The starting design is a nanobody that has no reliable pose on its target, a peptidase M41 domain-containing protein from Planctopirus (possibly just one domain of it). The structures and binding effects here are computed rather than measured, and they may be mistaken.

Target sequence: MALSSDSERELTAYHEAGHIFVGILHGGRLKLASLEPEEDEGPRRFGDTTIAWRKSIRERSDFPLILCEVALAGPMAETIYSGDETHPAHVPQWQPDWRNALQMAERLMPDLRKQIEFLEDRCARLHRFLREDHHWTAIGDIADLLMCNDVVEHDDVIDLIQHWRR

Starting nanobody: QVQLQESGGGLVQAGGSLRLSCAASGSSIRIGEMGWYRQAPGKEREFVAAISILELTNYADSVKGRFTISRDNAKNTVYLQMNSLKPEDTAVYYCAVIGNVVDERDYWGQGTQVTVSS

Co-folded model of the target and the binder:
Amino acid sequence: MALSSDSERELTAYHEAGHIFVGILHGGRLKLASLEPEEDEGPRRFGDTTIAWRKSIRERSDFPLILCEVALAGPMAETIYSGDETHPAHVPQWQPDWRNALQMAERLMPDLRKQIEFLEDRCARLHRFLREDHHWTAIGDIADLLMCNDVVEHDDVIDLIQHWRR
Amino acid sequence: QVQLQESGGGLVQAGGSLRLSCAASGSSIRIGEMGWYRQAPGKEREFVAAISILELTNYADSVKGRFTISRDNAKNTVYLQMNSLKPEDTAVYYCAVIGNVVDERDYWGQGTQVTVSS
Repeated sequence: MALSSDSERELTAYHEAGHIFVGILHGGRLKLASLEPEEDEGPRRFGDTTIAWRKSIRERSDFPLILCEVALAGPMAETIYSGDETHPAHVPQWQPDWRNALQMAERLMPDLRKQIEFLEDRCARLHRFLREDHHWTAIGDIADLLMCNDVVEHDDVIDLIQHWRR
Repeated sequence: QVQLQESGGGLVQAGGSLRLSCAASGSSIRIGEMGWYRQAPGKEREFVAAISILELTNYADSVKGRFTISRDNAKNTVYLQMNSLKPEDTAVYYCAVIGNVVDERDYWGQGTQVTVSS
């Protein structure tokens, strides 16, 4: 029976949809997204999402803050979908996102306690933001697109996001 | 295409307050970062304040503690509350949408004049 495999695919789809949604709203361009990483190892299922940023955005002093929000958006979308409220730092499959967010926060503030407090505040704000009906509908549509297609690109997602307010 | 309508500029005495508004509209508008820039005569345009879709705020050092940016995501409107105004705050203030989701372009308003008399 493939129940846990299907459940993991849905969790991954919502996780990646979170990254995509928040990344695009910050002006990122989705280069590629897939639920099928190029890893050959057995049952591990990790998505692959690549977002490109224009020079005008990358050069901003607050660009690391944008990257924090994008990194945390995956875990927060998955948390909303699954109902599991475990702190992101303690979820092993979210360690890459947590580390990336922490590295970005470190570039802007020197104190580790302040960095963690900032990330926790961003998580709380993301959780509220992503749960709003229009936003969650858009995230669900992106997740469905990921589950139905081998590869998802920027224009595919833009068409969905343009209609979220319906 | 994104259209920005600024309002709230004017003449005020030093120490006074003004509140600027900027409404974003258009068939391709999606929420991104919104902010304010300003340009004084003979100077280059400079950053004032910005607010992200998640309400993360960023301010130029020269306005911290005096200016407050906020947004209403349902209306795609950003506000700049300017308190304790000084003559050096005199400038044309421009609303901006940075990295609009649909066309990945930056959009600017036509500007609103703020004049602070001593």

Residues are numbered sequentially along each chain, without an antibody numbering scheme. Each variant is compared with the parent sequence, the best design up to that point.

## Positions 56 and 98

The first variant has isoleucine in place of Leu56 in CDR2 and proline in place of Ile98 in CDR3. Neither original residue has a known partner, since the pose is unsettled. The pair is predicted to bind worse and is dropped. The pose stays uncertain, so contacts offer no explanation.

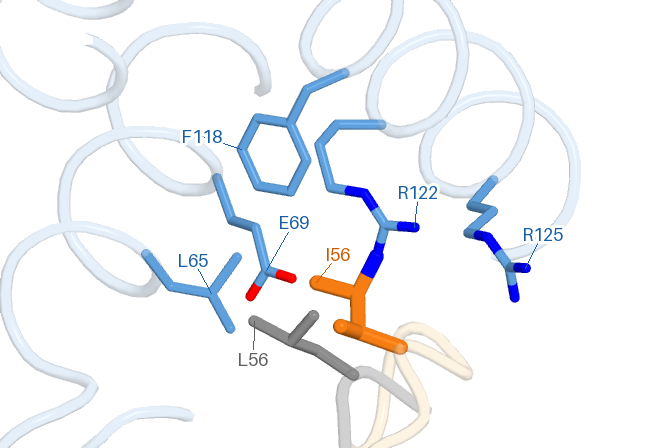
Isoleucine in place of Leu56 near target Leu65, Glu69, Phe118 and Arg122, with the old side chain gray, the new one orange and the target blue. Throughout, dashed lines are the polar contacts of just the one model drawn; the description keeps to bonds found in a majority of the models.

## Positions 54 and 104

Next come valine in place of Leu54 in CDR2 and arginine in place of Glu104 in CDR3, again with no established contacts. This variant scores below the parent sequence. It too lacks a dependable pose, and neither mutation is kept.

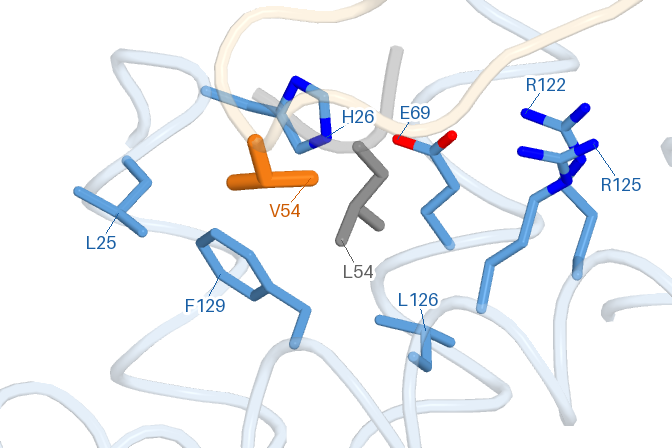
Valine in place of Leu54, with target Glu69, Arg125, Leu126 and Phe129.

## Positions 54 and 104 again

The same two positions now receive serine in place of Leu54 and tyrosine in place of Glu104. By the model, the variant is less likely to bind. With still no trustworthy interface to interpret, the starting design remains the parent sequence.

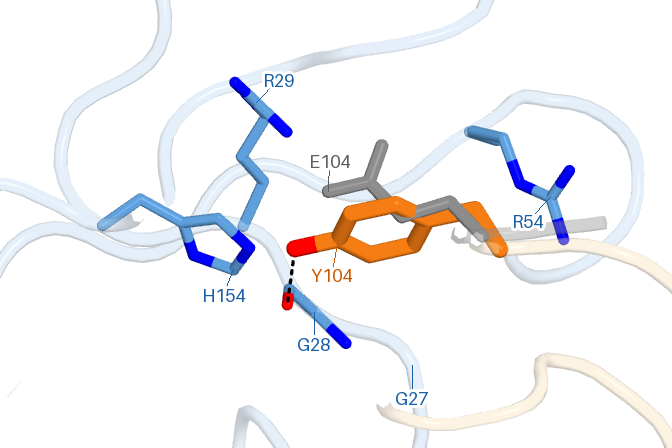
Tyrosine in place of Glu104, with target Arg29, Arg54 and His154.

## Position 52

This variant has arginine in place of Ser52, a CDR2 residue with no assigned partner. The mutation is expected to enhance affinity greatly, and it is carried forward.

A defined pose now appears. Arg52 lies against the target's His26 and Ile66 and forms a salt bridge with its Asp62, despite the like charge of target Arg60 nearby. A long, positive side chain probably anchors the loop by packing along its stem and pairing at its tip, which serine cannot do.

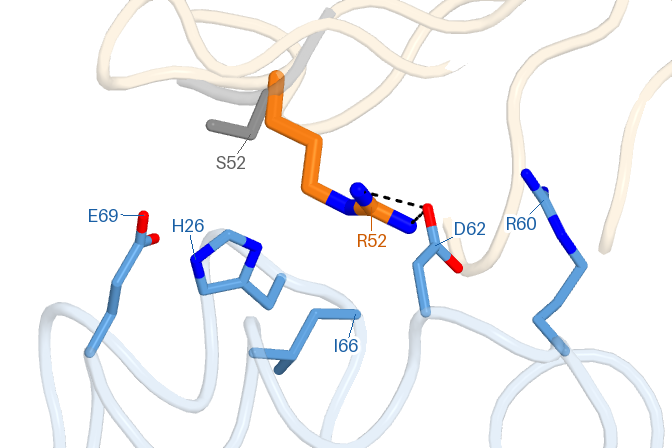
Arginine in place of Ser52, with target His26, Arg60, Asp62 and Ile66.

## Positions 33 and 52

Here the nanobody has arginine in place of Glu33 in CDR1 and tyrosine in place of Arg52. Glu33 pairs with target Arg60, while Arg52 pairs with Asp62. Predicted binding is worse, so both mutations are discarded.

Tyr52 keeps the packing on His26 and Ile66 and hydrogen-bonds to Asp62. Arg33 takes over the salt bridge to Asp62, but presses against the positive Arg60. Turning that attraction into repulsion plausibly hurts, though the tyrosine may share the blame.

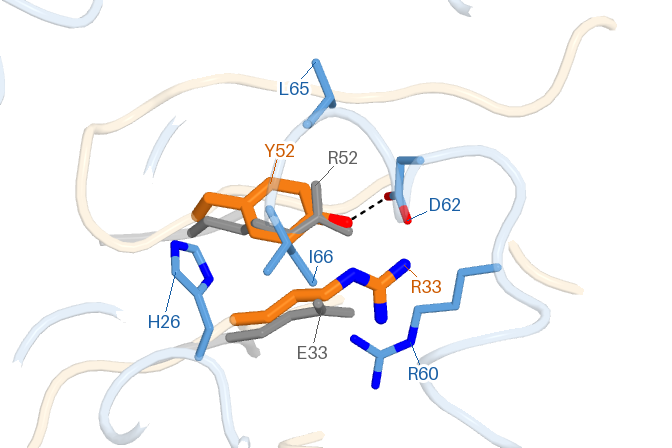
Tyrosine in place of Arg52 and arginine in place of Glu33, with target His26, Arg60, Asp62 and Ile66.

## Position 101

The mutation is glutamate in place of Val101, a CDR3 residue resting on the target's Ile24 and Leu25. It is expected to reduce affinity and is not kept.

Glu101 retains Ile24 and gains a salt bridge with target Arg165, but leaves Leu25. The nanobody's Ile29 picks up Arg165, while its Asp106 loses a salt bridge with target Arg54. The new charge pair apparently fails to repay the lost contacts on this partly greasy surface.

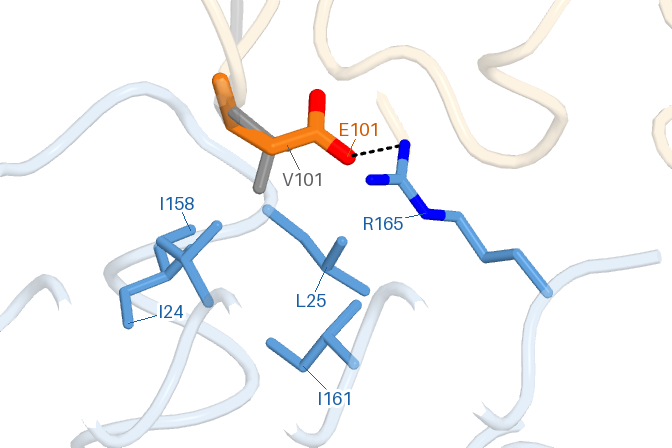
Glutamate in place of Val101, with target Ile24, Leu25 and Arg165.

## Positions 100 and 101

This CDR3 variant has aspartate in place of Asn100, which has no consistent partner, and isoleucine in place of Val101, which touches Ile24 and Leu25. It scores about level with the parent sequence, which stays.

Asp100 forms a salt bridge with target Arg165, and Ile101 packs only on Leu25. Elsewhere, the nanobody's Arg30, Asn58 and Glu104 lose contacts with target Glu132, Asp62 and Arg54, respectively. Gains and losses may simply cancel.

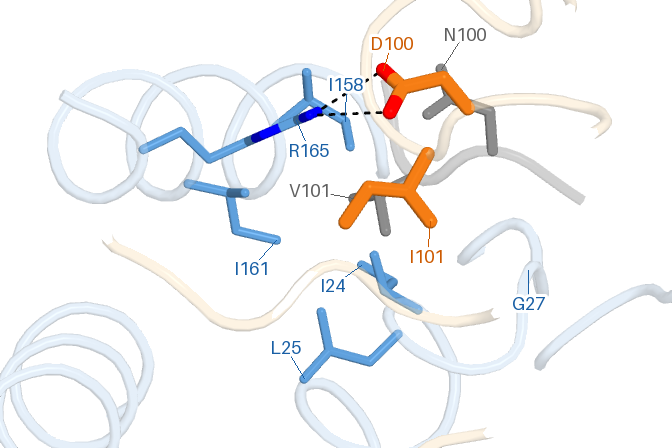
Isoleucine in place of Val101 and aspartate in place of Asn100, with target Ile24, Leu25 and Arg165.

## Positions 52 and 53

CDR2 now receives serine in place of Arg52 and proline in place of Ile53. Arg52 holds Asp62, and Ile53 nestles against target Leu25, His26 and Phe129. The variant is far less likely to bind, by the model, and is dropped.

Ser52 only grazes His26 and Glu69, and Pro53 keeps just Phe129. The nanobody's Leu54 also leaves target Arg125, and its Arg30 leaves Glu132. Undoing the earlier arginine mutation probably explains much of this, and proline may add to the damage by covering less surface and constraining the loop.

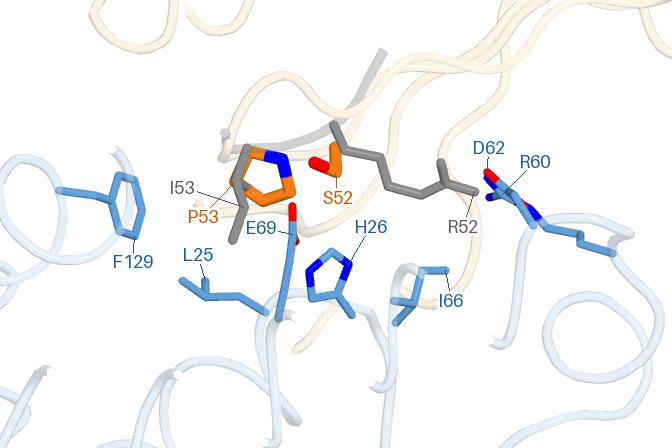
Proline in place of Ile53 and serine in place of Arg52, with target Leu25, His26, Asp62 and Phe129.

## Positions 27 and 104

The mutations are glutamate in place of Ser27 in CDR1 and valine in place of Glu104. Ser27 merely brushes target Arg166. Glu104 makes a salt bridge with target Arg29 and hydrogen bonds with target His154 and Arg54. The pair scores below the parent sequence and is set aside.

Glu27 only skims Gln162, and Val104 hardly reaches Arg54. Losing the polar network around Glu104 is the likelier cost, although the two mutations are not separated.

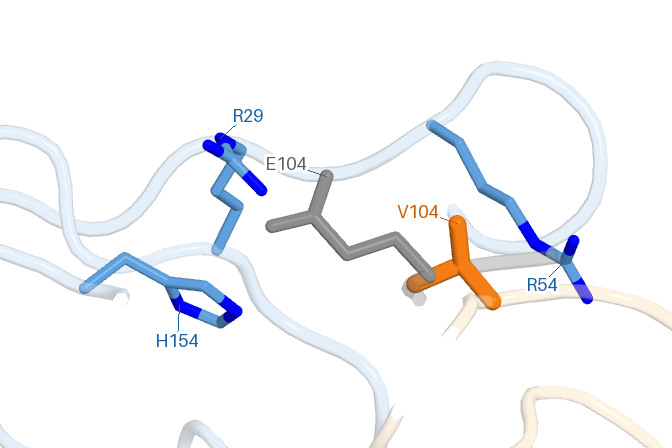
Valine in place of Glu104, with target Arg29, Arg54 and His154.

## Positions 30 and 100

This variant has serine in place of Arg30 in CDR1 and aspartate in place of Asn100. Arg30 pairs with target Glu132, while Asn100 has no steady partner. The combination is predicted to bind better and becomes the parent sequence.

The pose shifts. Ser30 packs on target Phe129 and hydrogen-bonds to His135 through both backbone and side chain, while Asp100 pairs with Arg165. The nanobody's Ser27 and Ser28 gain contacts with Arg165 and His134, respectively. In exchange, Asn58 leaves Asp62, Val101 loosens from Ile24, and Glu104 loses its salt bridge with target Arg29. A smaller residue at 30 may let CDR1 settle closer, but Asp100 could also contribute.

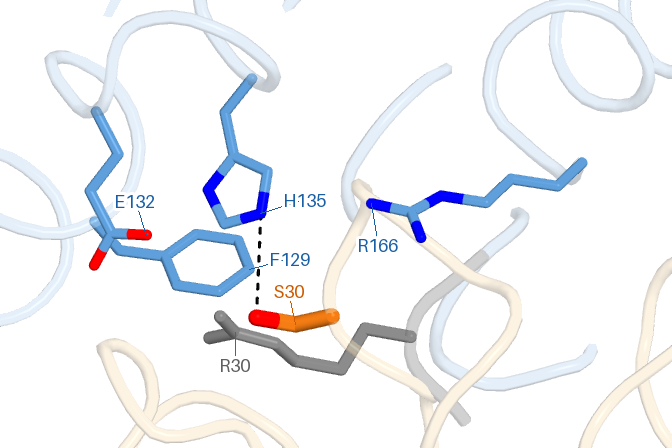
Serine in place of Arg30, with target Phe129, Glu132 and His135.

## Position 101 again

Isoleucine in place of Val101 is now tested alone. In the shifted pose, the valine lightly touches several target residues, including Ile24, Leu25 and Arg165. The mutation is expected to reduce affinity, so valine stays.

Ile101 packs on target Leu25 and Ile161, but the nanobody's Ile29 loses Leu25. The extra bulk may crowd the neighboring loop. A similar cost could have masked a benefit from Asp100 when the two were paired, though the parent sequence was different then.

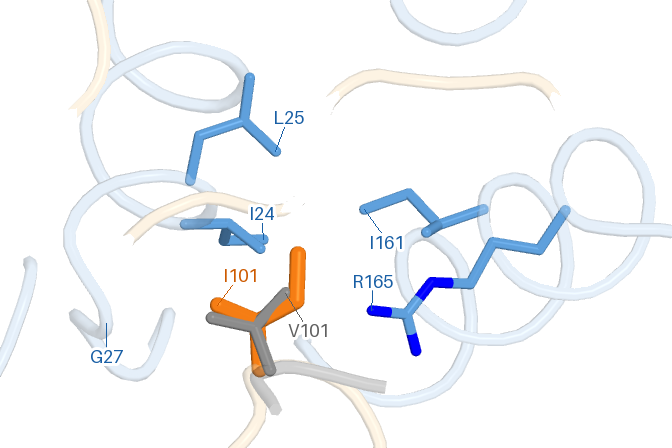
Isoleucine in place of Val101, with target Leu25 and Ile161.

## Positions 28 and 52

Next are glutamine in place of Ser28 and lysine in place of Arg52. Ser28 touches target His134 and hydrogen-bonds to the backbone of Trp164, and Arg52 contacts His26, Ile66 and Asp62. This variant scores above the parent sequence and replaces it.

Lys52 reproduces arginine's contacts. Gln28 gives up serine's side-chain hydrogen bond but keeps the backbone pairing with Trp164, packs on both Trp164 and His134, and adds a backbone hydrogen bond to His134. The nanobody's Ile29 loses target Phe21 and Leu25. Glutamine's broader contact is a plausible source of the gain, but lysine's share is unknown.

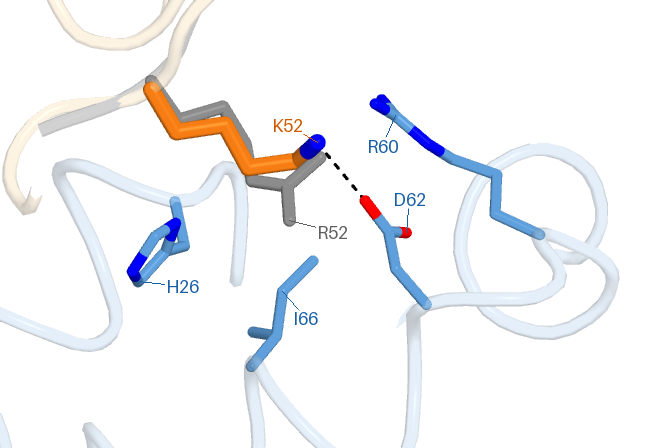
Lysine in place of Arg52, with target His26, Arg60, Asp62 and Ile66.

## Position 53

The nanobody now has histidine in place of Ile53, which packs on target Leu25, His26 and Phe129. Binding is predicted to be much worse, and isoleucine is retained.

His53 touches the same three residues, so its list of partners does not explain the drop. Elsewhere a couple of contacts form, while the nanobody's Leu56 leaves Phe118 and its Val101 leaves Leu25. A flat, polar ring probably fits this largely hydrophobic site poorly and unsettles nearby packing.

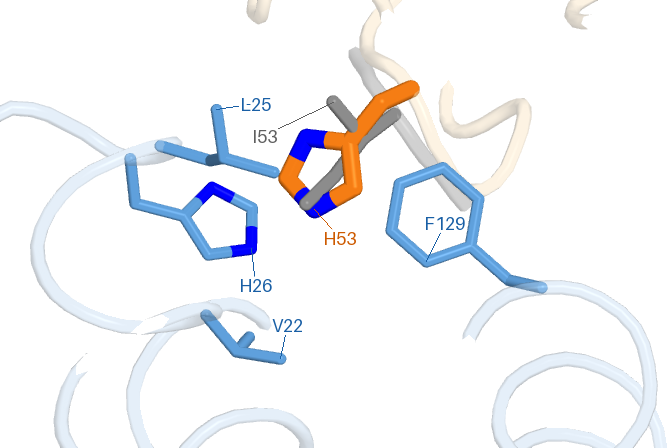
Histidine in place of Ile53, with target Leu25, His26 and Phe129.

## Positions 28 and 32

CDR1 receives leucine in place of Gln28 and aspartate in place of Gly32. Gln28 binds along target His134 and Trp164, whereas Gly32 scarcely meets Leu25. By the model, this variant is much less likely to bind, and it is dropped.

Leu28 packs on Trp164 and Arg165 without the former backbone hydrogen bonds, and Asp32 pairs with Arg165. The nanobody's Ile31 gains Leu25 and Trp164, but Ile29 loses His134 and His135, and Ser27 no longer packs on Arg165. The loop seems to slip out of register, perhaps because position 32 needs glycine's small size or flexibility, though either mutation could be responsible.

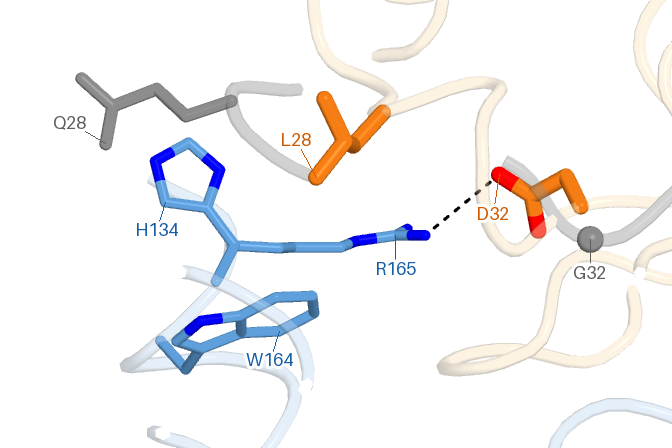
Leucine in place of Gln28 and aspartate in place of Gly32, with target His134, Trp164 and Arg165 and the old binder laid onto the new pose.

## Positions 52 and 54

This variant has glutamate in place of Lys52 and lysine in place of Leu54. Lys52 pairs with target Asp62. Leu54 packs among Glu69, Arg125, Leu126 and Phe129, and its backbone hydrogen-bonds to Arg122. The mutations are expected to reduce affinity sharply and are not kept.

No reliable pose remains. Glutamate would presumably be repelled by Asp62, and lysine would put a charge into a partly hydrophobic site flanked by arginines. Either could dislodge CDR2.

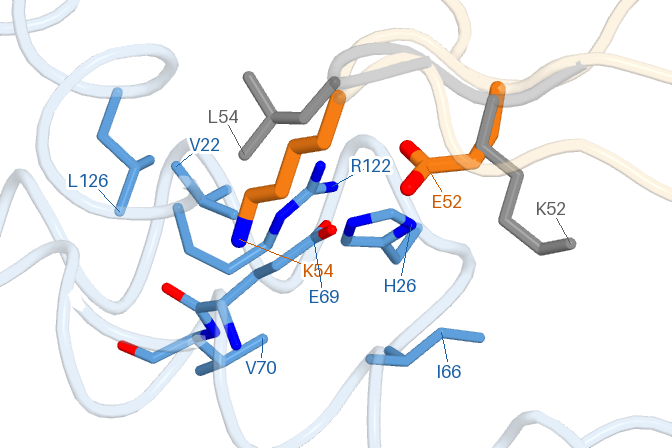
Lysine in place of Leu54 and glutamate in place of Lys52, laid onto the earlier design's pose, with target His26, Ile66, Glu69, Arg122 and Leu126.

## What the target favors

The best design carries Gln28, Ser30, Lys52 and Asp100. It has a confidently modelled interface and is predicted to bind far better than the starting design.

Final nanobody: QVQLQESGGGLVQAGGSLRLSCAASGSQISIGEMGWYRQAPGKEREFVAAIKILELTNYADSVKGRFTISRDNAKNTVYLQMNSLKPEDTAVYYCAVIGDVVDERDYWGQGTQVTVSS

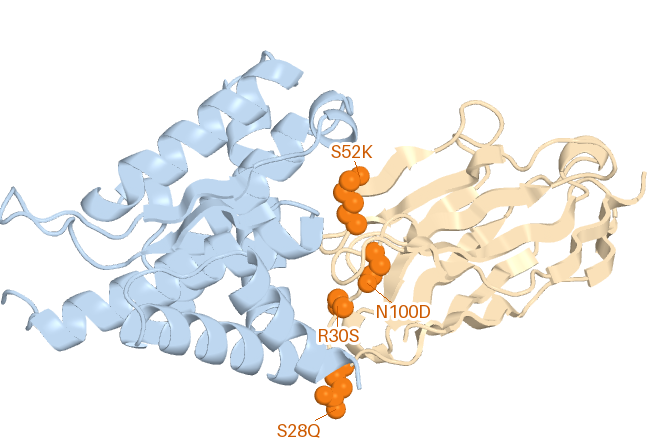
The whole final complex, with the target pale blue, the binder pale orange and the side chains that differ from the start as orange spheres.

The predictions favor a CDR2 anchored by a long, positive residue at 52, lysine or arginine, that reaches target Asp62. Beside it, aliphatic Ile53, Leu54 and Leu56 cover the helical surface around target Leu25, Phe129, Leu126 and Phe118. The nanobody's acidic Glu33 and Glu55 meet target Arg60 and Arg125.

In CDR1, the favored arrangement has Gln28, Ile29 and a small, polar Ser30 lying along target His134, His135 and Trp164, with glycine retained at 32. In CDR3, it has aspartate at 100 facing target Arg165 and a compact valine at 101 on Leu25. Several of these preferences rest on paired mutations and are correspondingly tentative.

The predictions argue against histidine at 53 and against extra bulk or negative charge at 101. Less directly, they disfavor a short or acidic residue at 52, proline at 53, and positive charge at 33 or 54. They also warn against adding a salt bridge to Arg165 at the expense of existing packing and backbone hydrogen bonds.